Substitutions in a nanobody modelled against a Dyadobacter MIP18 family-like protein

The target is a MIP18 family-like domain-containing protein from Dyadobacter: MQTTPETEAEILQERAFRILKTVIDPELYVNIIDLGLVYEVVFAPGLVQVKMTLSTPHCPLGEAIVGRVDEVMSGEFPDRETVVTLVWEPAWTPEMITEAGKRAL

The starting nanobody, numbered sequentially along its chain, is: EVQLVESGGGLVQTGDSLRLSCAASGSTSNIKRTAWFRQAPGKQRELVARVKKDDAPKYADFAKVRFTISRDTAKQTVYLQMSSLRPEDTAVYYCAVVSPPLGYWGQGTQVTVSS

In silico complex, binder last:
């Protein structure tokens, strides 16, 4: 057996994070994964959910960022419905920025 | 913001029919996709059916014959007509919409199909 359900789930997660790293915050020029804005990606039959946040609820560029997430995930996983939701708990803090994100800033 | 309320669930017997409703309110003018999902205890949520603005509906394999998704744009409501219900259809049924760029979920309605 070359592939297990856990290995397939890991492959899906790796694909999701790879494509989500192409989504760049247009103000900071850092990808949203390294900014710590993506909290969870969940794969289920016919579904991929992206739970993400923004640095503030009033981010004027938030609609564009979330729209790009919907676009790239729908394109990468066309066999699934993509549902992107904004969540505010836990509240985002700068401590969520990865080391790579800090270097890119 | 879009708010979704599912209704129409209940306890029924094998072979019965049910029609679920998903009523959308709030900023509904730009809803582009609506879908039904279900989640049985201990299982992952799974797609049942979805409808896009100009496309034919898509169904999961288990739903293709027995379930029909439809919408009434005047009422901002999407329906799931379920027929020939079986115990394995027991689940909480959720609707979700995408009003670009955001997705919204309802709270779900329980469907229980007894033997």
């Amino acid at each position: 057996m070359q592939t297990t359900p856990e290995t397939e789930a890991e492959i899906l997660q790796e694909r999701a994070f790879r494509i989500l790293k192409t989504v760049i915050d247009p103000e900071l020029y850092v990808n949203i994964i390294d900014l710590g804005l993506v909290y969870e990606v969940v794969f289920a039959p016919g579904l991929v959910q992206v739970k993400m946040t923004l640095s503030t609820p009033h981010c004027p560029l938030g609609e564009a960022i979330v729209g790009r997430v919907d676009e790239v995930m729908s394109g990468e996983f066309p066999d699934r419905e993509t549902v992107v939701t904004l969540v505010w708990e836990p509240a985002w803090t700068p401590e969520m920025i990865t080391e790579a994100g800090k270097r890119a800033l | 913001e879009v708010q979704l309320v599912e209704s129409g669930g209940g306890l029924v017997q094998t072979g019965d029919s049910l029609r679920l409703s998903c009523a959308a309110s709030g900023s509904t003018s730009n809803i582009k996709r609506t879908a039904w999902f279900r989640q049985a205890p201990g299982k992952q949520r799974e797609l049942v059916a979805r409808v896009k603005k100009d496309d034919a509906p898509k169904y999961a394999d288990f739903a293709k014959v027995r379930f029909t998704i439809s919408r009434d744009t005047a009422k901002q409501t999407v329906y799931l007509q379920m027929s020939s219900l079986r115990p394995e259809d027991t689940a909480v049924y959720y609707c979700a919409v995408v009003s670009p760029p955001l997705g919204y979920w309802g709270q779900g309605t329980q469907v229980t199909v007894s033997s």

All structures and effects on binding described here are inferred by computation, not observed in experiments.

Trial 1 makes K58Y in CDR2 of the starting template and is disfavored by the calculation. The lysine only grazes target D79, and the tyrosine finds no lasting partner. Losing a positive charge near an aspartate may contribute, but such a marginal contact explains little.

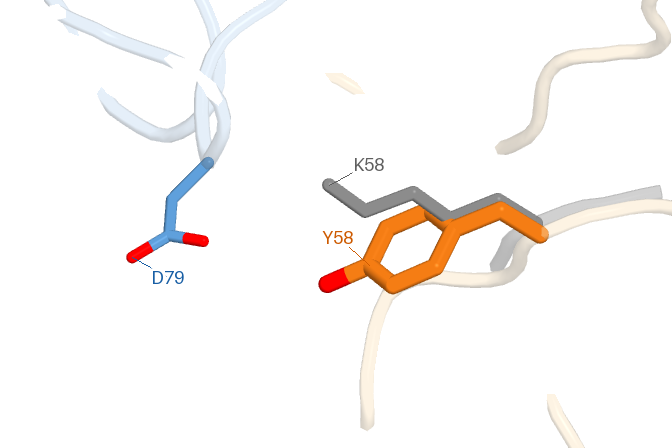
K58Y beside target D79, with the old side chain gray, the new one orange and the target blue. These views use one predicted model apiece and draw its polar contacts as dashes; some don't hold up in repeat predictions, and the text doesn't count them.

In trial 2, R50N in CDR2 is strongly disfavored. The template's arginine lies against target E81 and forms a salt bridge with it, while the variant cannot be placed reliably on the target. Asparagine is neutral and much shorter, so it probably lacks both the charge and the reach to engage that glutamate.

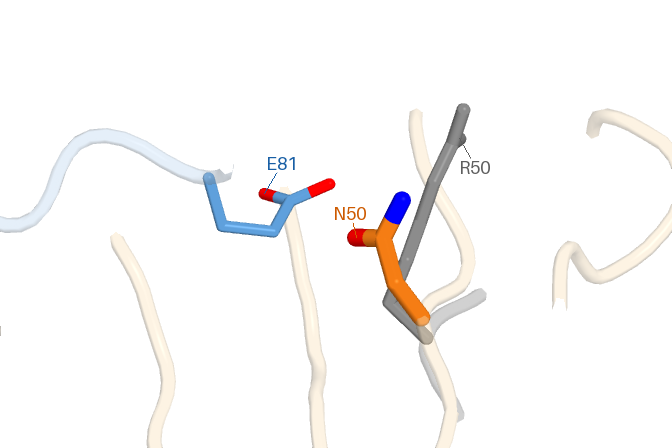
R50N laid onto the template's pose, with target E81.

Trial 3, V98A in CDR3, is disfavored. The valine makes only glancing contact with target T82, yet the alanine variant has no dependable binding mode. The branched side chain may help support the loop, a role that its contacts with the target would not reveal.

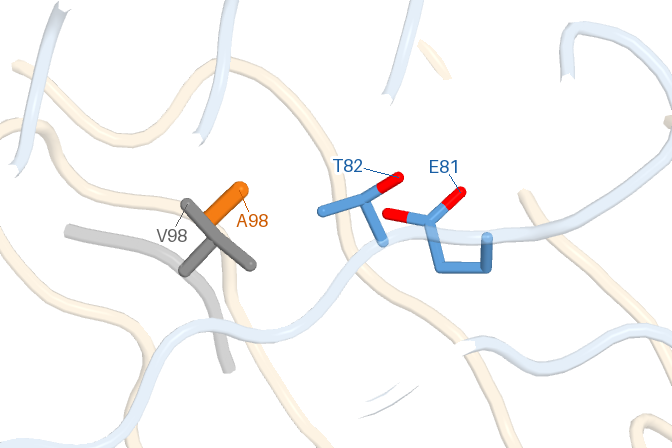
V98A with target E81 and T82.

The calculation strongly disfavors R50W in trial 4. No convincing complex emerges once the arginine that pairs with target E81 is gone. Tryptophan supplies the bulk that asparagine lacks, so the two results together suggest that size cannot stand in for charge here.

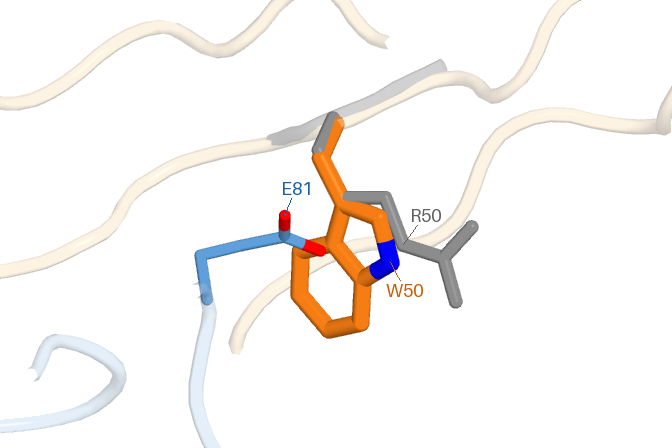
R50W superimposed on the template's pose, beside target E81.

Trial 5 introduces R33M in CDR1, which is disfavored. The arginine forms salt bridges with target D70, on a helix, and E81, on a strand, and also hydrogen bonds to the backbone of target T82. Methionine merely brushes E81, and binder R45 loses its packing against target L47. A long, flexible side chain apparently cannot do this job without the guanidinium group.

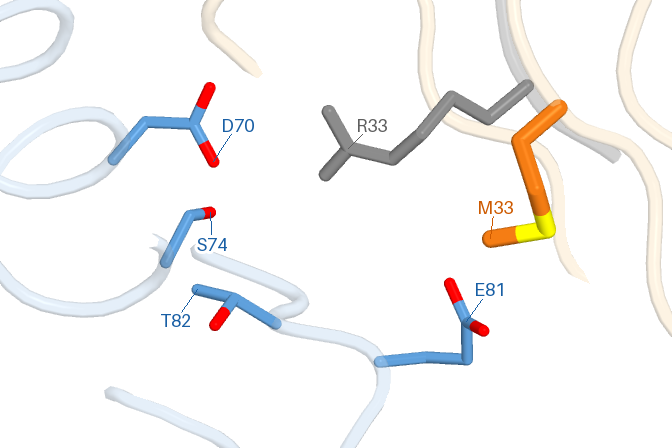
R33M among target D70, S74, E81 and T82.

R33G, in trial 6, is strongly disfavored. Glycine removes the whole side chain that links target D70, E81 and T82, and the nanobody's placement becomes uncertain. Added backbone freedom in CDR1 may compound the loss of those polar contacts.

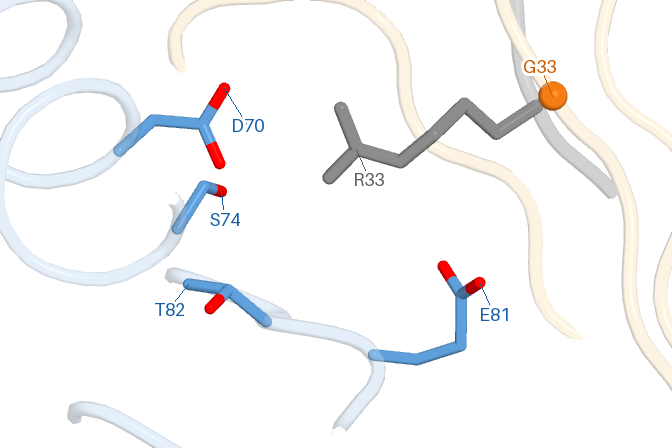
R33G laid onto the template's pose, with target D70, S74, E81 and T82.

Trial 7 makes P100R in CDR3 and is favored by the calculation. The proline has no steady partner, whereas the arginine packs against E63 on the target helix and forms a salt bridge with it. Neighbouring binder P101 shifts its packing from target E63 to D70. The gain plausibly comes from pairing an available acidic side chain with a long basic one. This variant becomes the template.

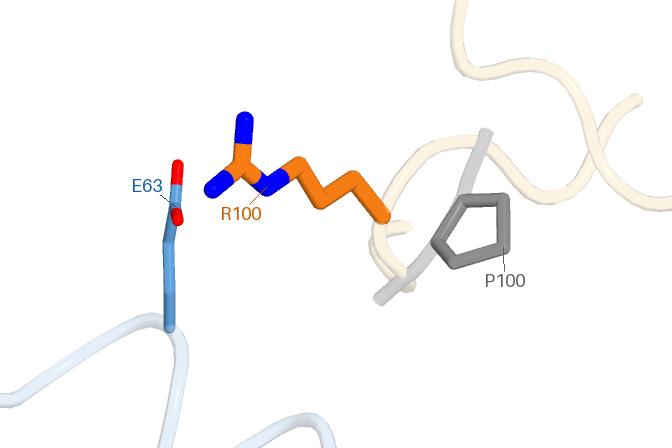
P100R with target E63.

In trial 8, N30G in CDR1 is favored and joins R100 in the template. Neither asparagine nor glycine holds a contact with the target. Elsewhere, binder L102 gains packing against target T85, while R100 loses its salt bridge to target E63. Glycine might ease the conformation of CDR1, but the contacts do not account for the improvement.

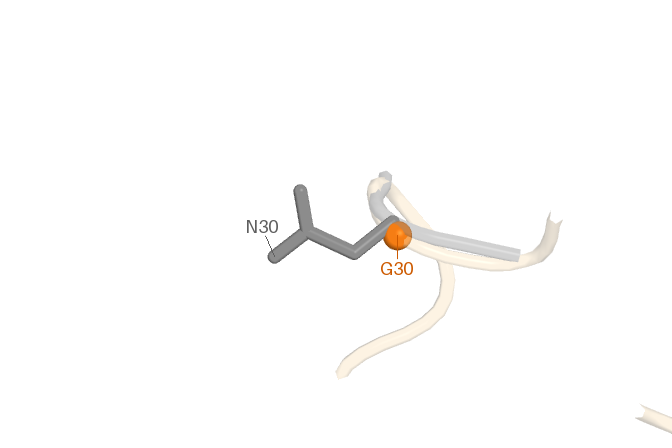
N30G, with no target residue near enough to draw.

Trial 9, G103T in CDR3, is strongly disfavored. The glycine makes a backbone-to-backbone hydrogen bond with V84 on a target strand. Threonine packs against target V83 but gives up that bond. Binder P101 also loses target D70, L102 loses V66 and R45 loses L47, although R33 adds packing on target E81. In this version of the loop, making room for the side chain seems to disturb the backbone pairing.

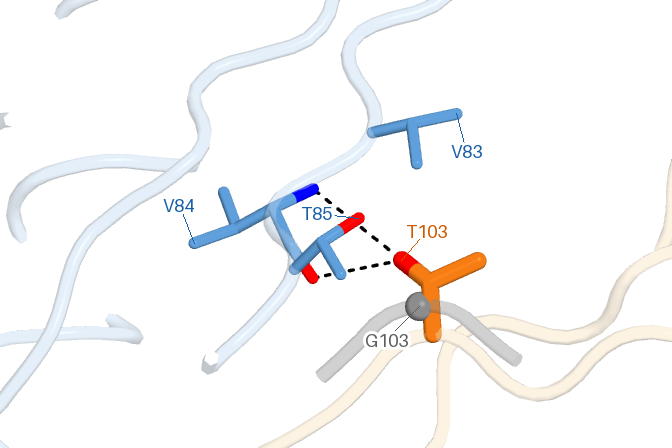
G103T against target V83, V84 and T85.

The substitution in trial 10 is R33Y, and the calculation strongly disfavors it. The variant yields no trustworthy pose. Tyrosine can donate a hydrogen bond, but its neutral ring cannot form the salt bridges to target D70 and E81. As with methionine and glycine, the missing charge is a likely cause.

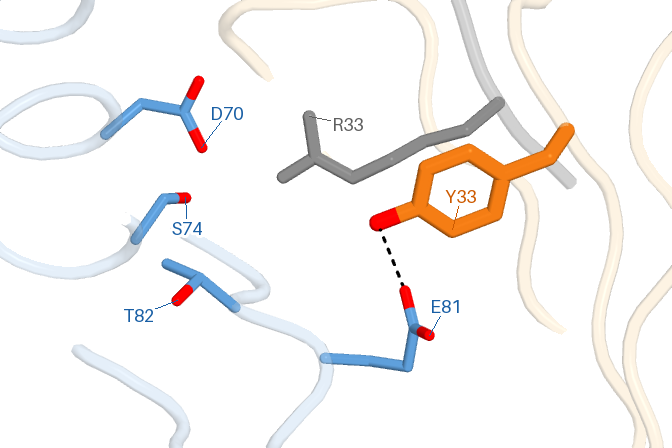
R33Y with target D70, S74, E81 and T82.

Trial 11 tests G103Y, which is disfavored. Tyrosine packs against target E81 and V83 and hydrogen bonds to E81, and other contacts appear, including a bond from binder R50 to the backbone of target P78. However, the backbone pairing with target V84 disappears, as do binder Q44's bond to target F43 and some packing by binder R45 and P101. The new contacts apparently fail to repay those losses.

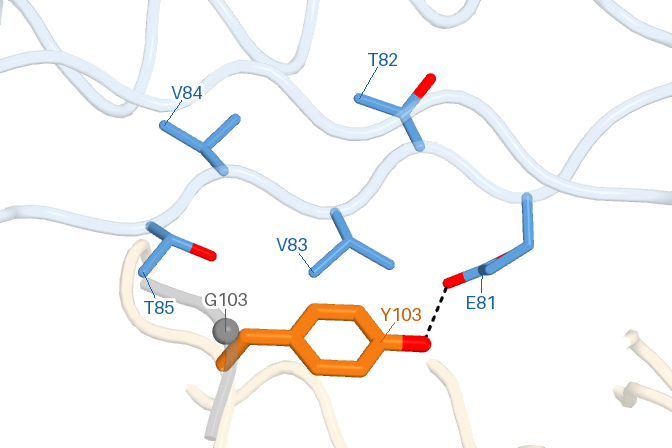
G103Y along the target strand from E81 to T85.

Trial 12 combines R33Q in CDR1 with V98N and P101L in CDR3, and the set is strongly disfavored. It removes the arginine's salt bridges, makes a peripheral valine polar and replaces the proline resting on target V66, G67 and D70. No reliable complex results. The earlier trials make the loss of R33 a reasonable suspect, but the effects cannot be separated.

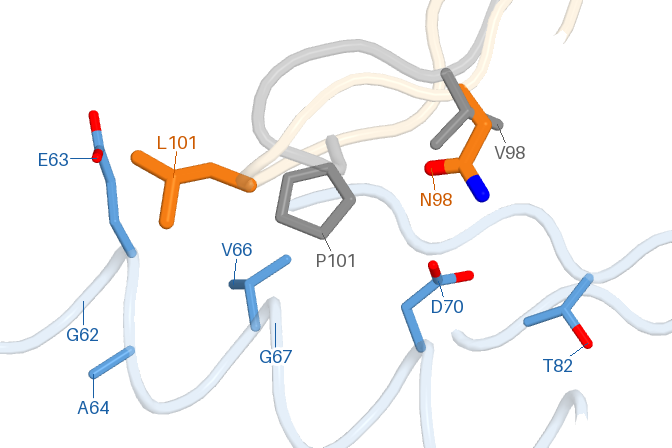
P101L and V98N laid onto the template's pose, near target residues including V66, G67, D70 and T82.

In trial 13, the CDR3 substitutions P101R, L102Y and G103R are together strongly disfavored. In the template, this stretch rests on the target helix, sets its leucine against target V66, T85 and L86, and pairs with the backbone of V84. The variant has no well-defined pose, perhaps because a run of larger, more polar side chains fits poorly on this largely nonpolar patch.

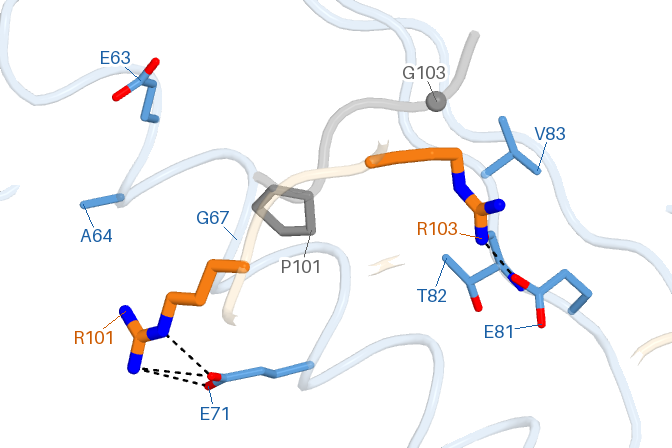
P101R and G103R with target residues including E63, G67, E71, E81 and V83.

The calculation strongly disfavors G103D in trial 14. Aspartate packs against target V83 and V84 and hydrogen bonds to the V84 backbone, but the bond between the two main chains is lost. Among other shifts, binder P101 leaves target V66 and G67 for E63, and binder K32 gains a salt bridge with target D70. Again, a side chain at 103 seems to unsettle this proline-containing loop.

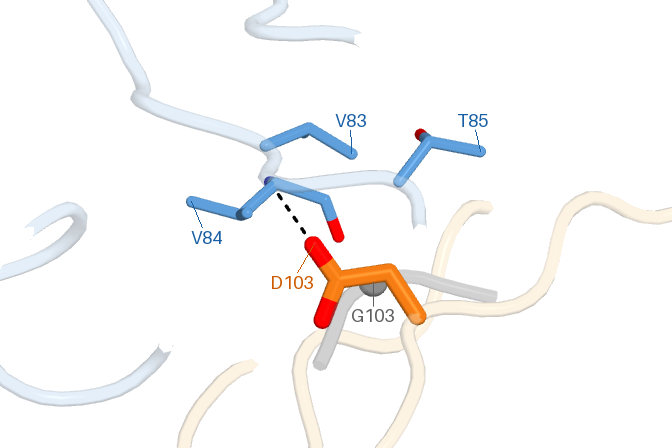
G103D beside target V83, V84 and T85.

Trial 15 combines K58L in CDR2 with P101G and G103T in CDR3, and is strongly favored. Leucine trades the lysine's hydrogen bond to the backbone of target D79, present in this template, for packing against target R80. G101 only skims the helix on which the proline rested. T103 packs against target V83, keeps the main-chain pairing with V84 and adds a further hydrogen bond to that backbone. Binder R100 regains its salt bridge with target E63, and R33 packs against E81. In the framework, Q44 loses its bond to target F43, and R45 and W105 part from target L47.

The contrast with trial 9 is instructive, since threonine alone breaks the pairing that it preserves here. Glycine at 101 may free the loop to accommodate it, although no variant separates that effect from K58L. All three substitutions pass into the template.

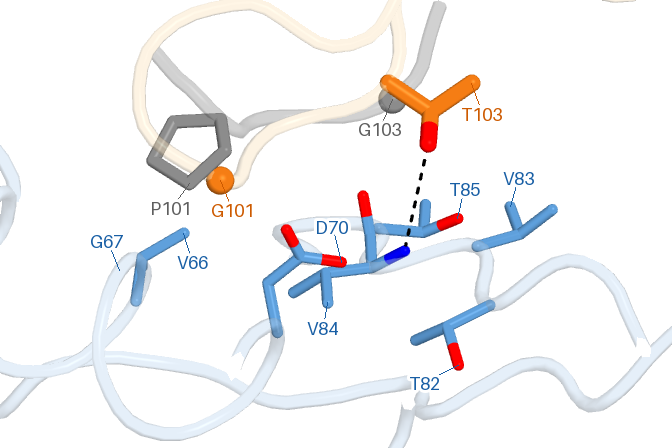
P101G and G103T with target V66, G67, D70 and T82 through T85.

Trial 16 makes R100F, G101S and T103S in CDR3, a combination that is strongly disfavored. Phenylalanine hardly reaches target E63 and cannot form the salt bridge. S101 packs against target V66 and D70, while S103 retains the V83 contact and main-chain pairing but lacks threonine's additional bond to V84. Binder L47 and L58 also lose target E81 and R80, respectively. The missing polar interactions probably matter, though no single substitution can be blamed.

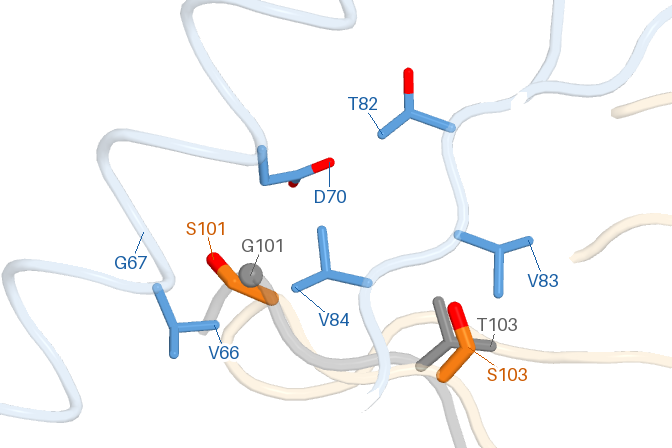
T103S and G101S with target V66, G67, D70 and T82 through V84.

R50F, in trial 17, is strongly disfavored by the calculation. The ring packs against target R80 and E81, but the salt bridge is gone. Binder L47 and L58 lose their packing on those same residues, and T103 loses its additional bond to target V84. Like asparagine and tryptophan, phenylalanine points to a need for positive charge opposite E81.

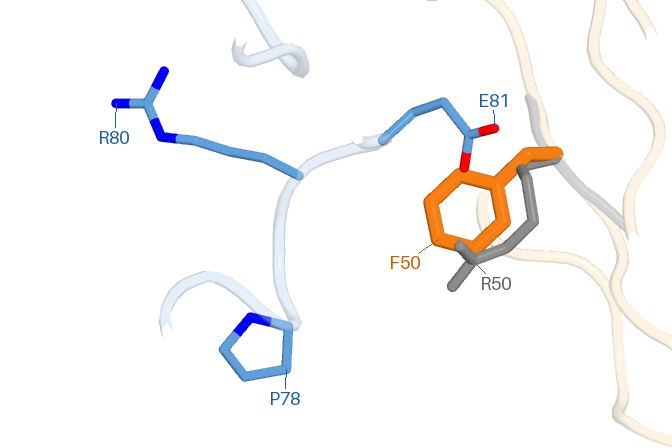
R50F near target P78, R80 and E81.

Trial 18, T34M in CDR1, is neither favored nor disfavored, and the template keeps its threonine. Neither side chain engages the target steadily, which fits an essentially neutral result. Binder T103 loses its additional bond to target V84 at no evident cost, suggesting that this bond is not decisive by itself.

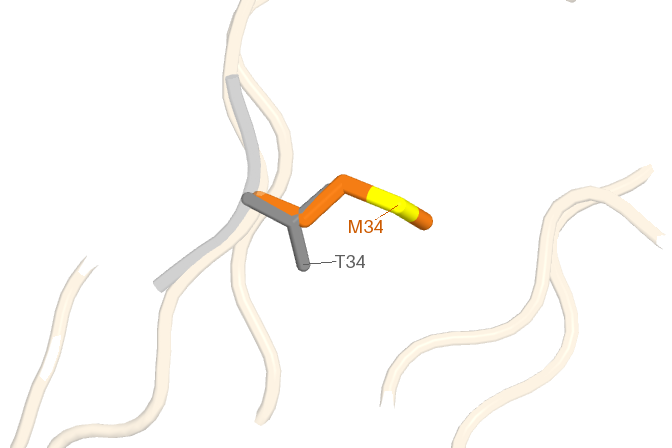
T34M, with no target residue close enough to show.

Trial 19 joins R50Y in CDR2 to R100E and L102V in CDR3, and the calculation strongly disfavors the result. The nanobody can no longer be positioned with confidence. Tyrosine removes the charge facing target E81, glutamate puts a like charge near target E63, and valine shortens the side chain lying on target V66, V84, T85 and L86. Any of these could contribute.

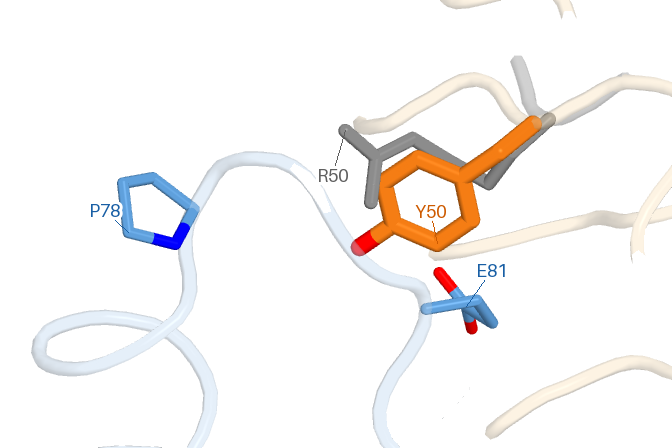
R50Y superimposed on the template's pose, with target P78 and E81.

The best design is the template from trial 15, carrying N30G, K58L, P100R, P101G and G103T. It is strongly favored over the starting nanobody, and its interface is predicted with confidence. Its sequence is: EVQLVESGGGLVQTGDSLRLSCAASGSTSGIKRTAWFRQAPGKQRELVARVKKDDAPLYADFAKVRFTISRDTAKQTVYLQMSSLRPEDTAVYYCAVVSRGLTYWGQGTQVTVSS

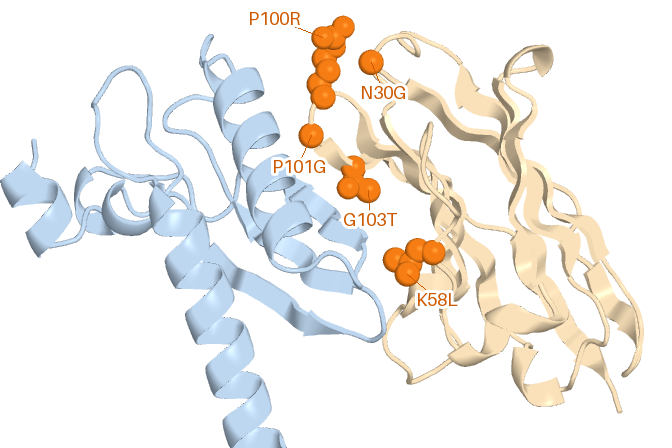
The final complex, with the target pale blue, the binder pale orange and the side chains that differ from the start as orange spheres.

Against this target, the predictions favor a binder that meets the acidic residues with long, positively charged side chains: R33 for target D70 and E81, R50 for E81, and R100 for E63. They also favor a CDR3 that pairs its backbone with target V84 and lays a hydrophobic leucine at 102 against target V66 and V84 through L86. Threonine at 103 adds packing on target V83, but is favored only in the company of G101 and L58, the latter resting on target R80. Glycine is preferred to asparagine at binder position 30 despite making no contact. The framework completes the modelled interface, with binder Q44, E46 and L47 around target P45, and the aromatic F37 and W105 against the target strands.

The changes to avoid, according to the predictions, are neutral replacements for binder R33 or R50, whether small or bulky, trimming V98 to alanine, and any side chain at 103 that gains contacts at the expense of the backbone pairing with target V84.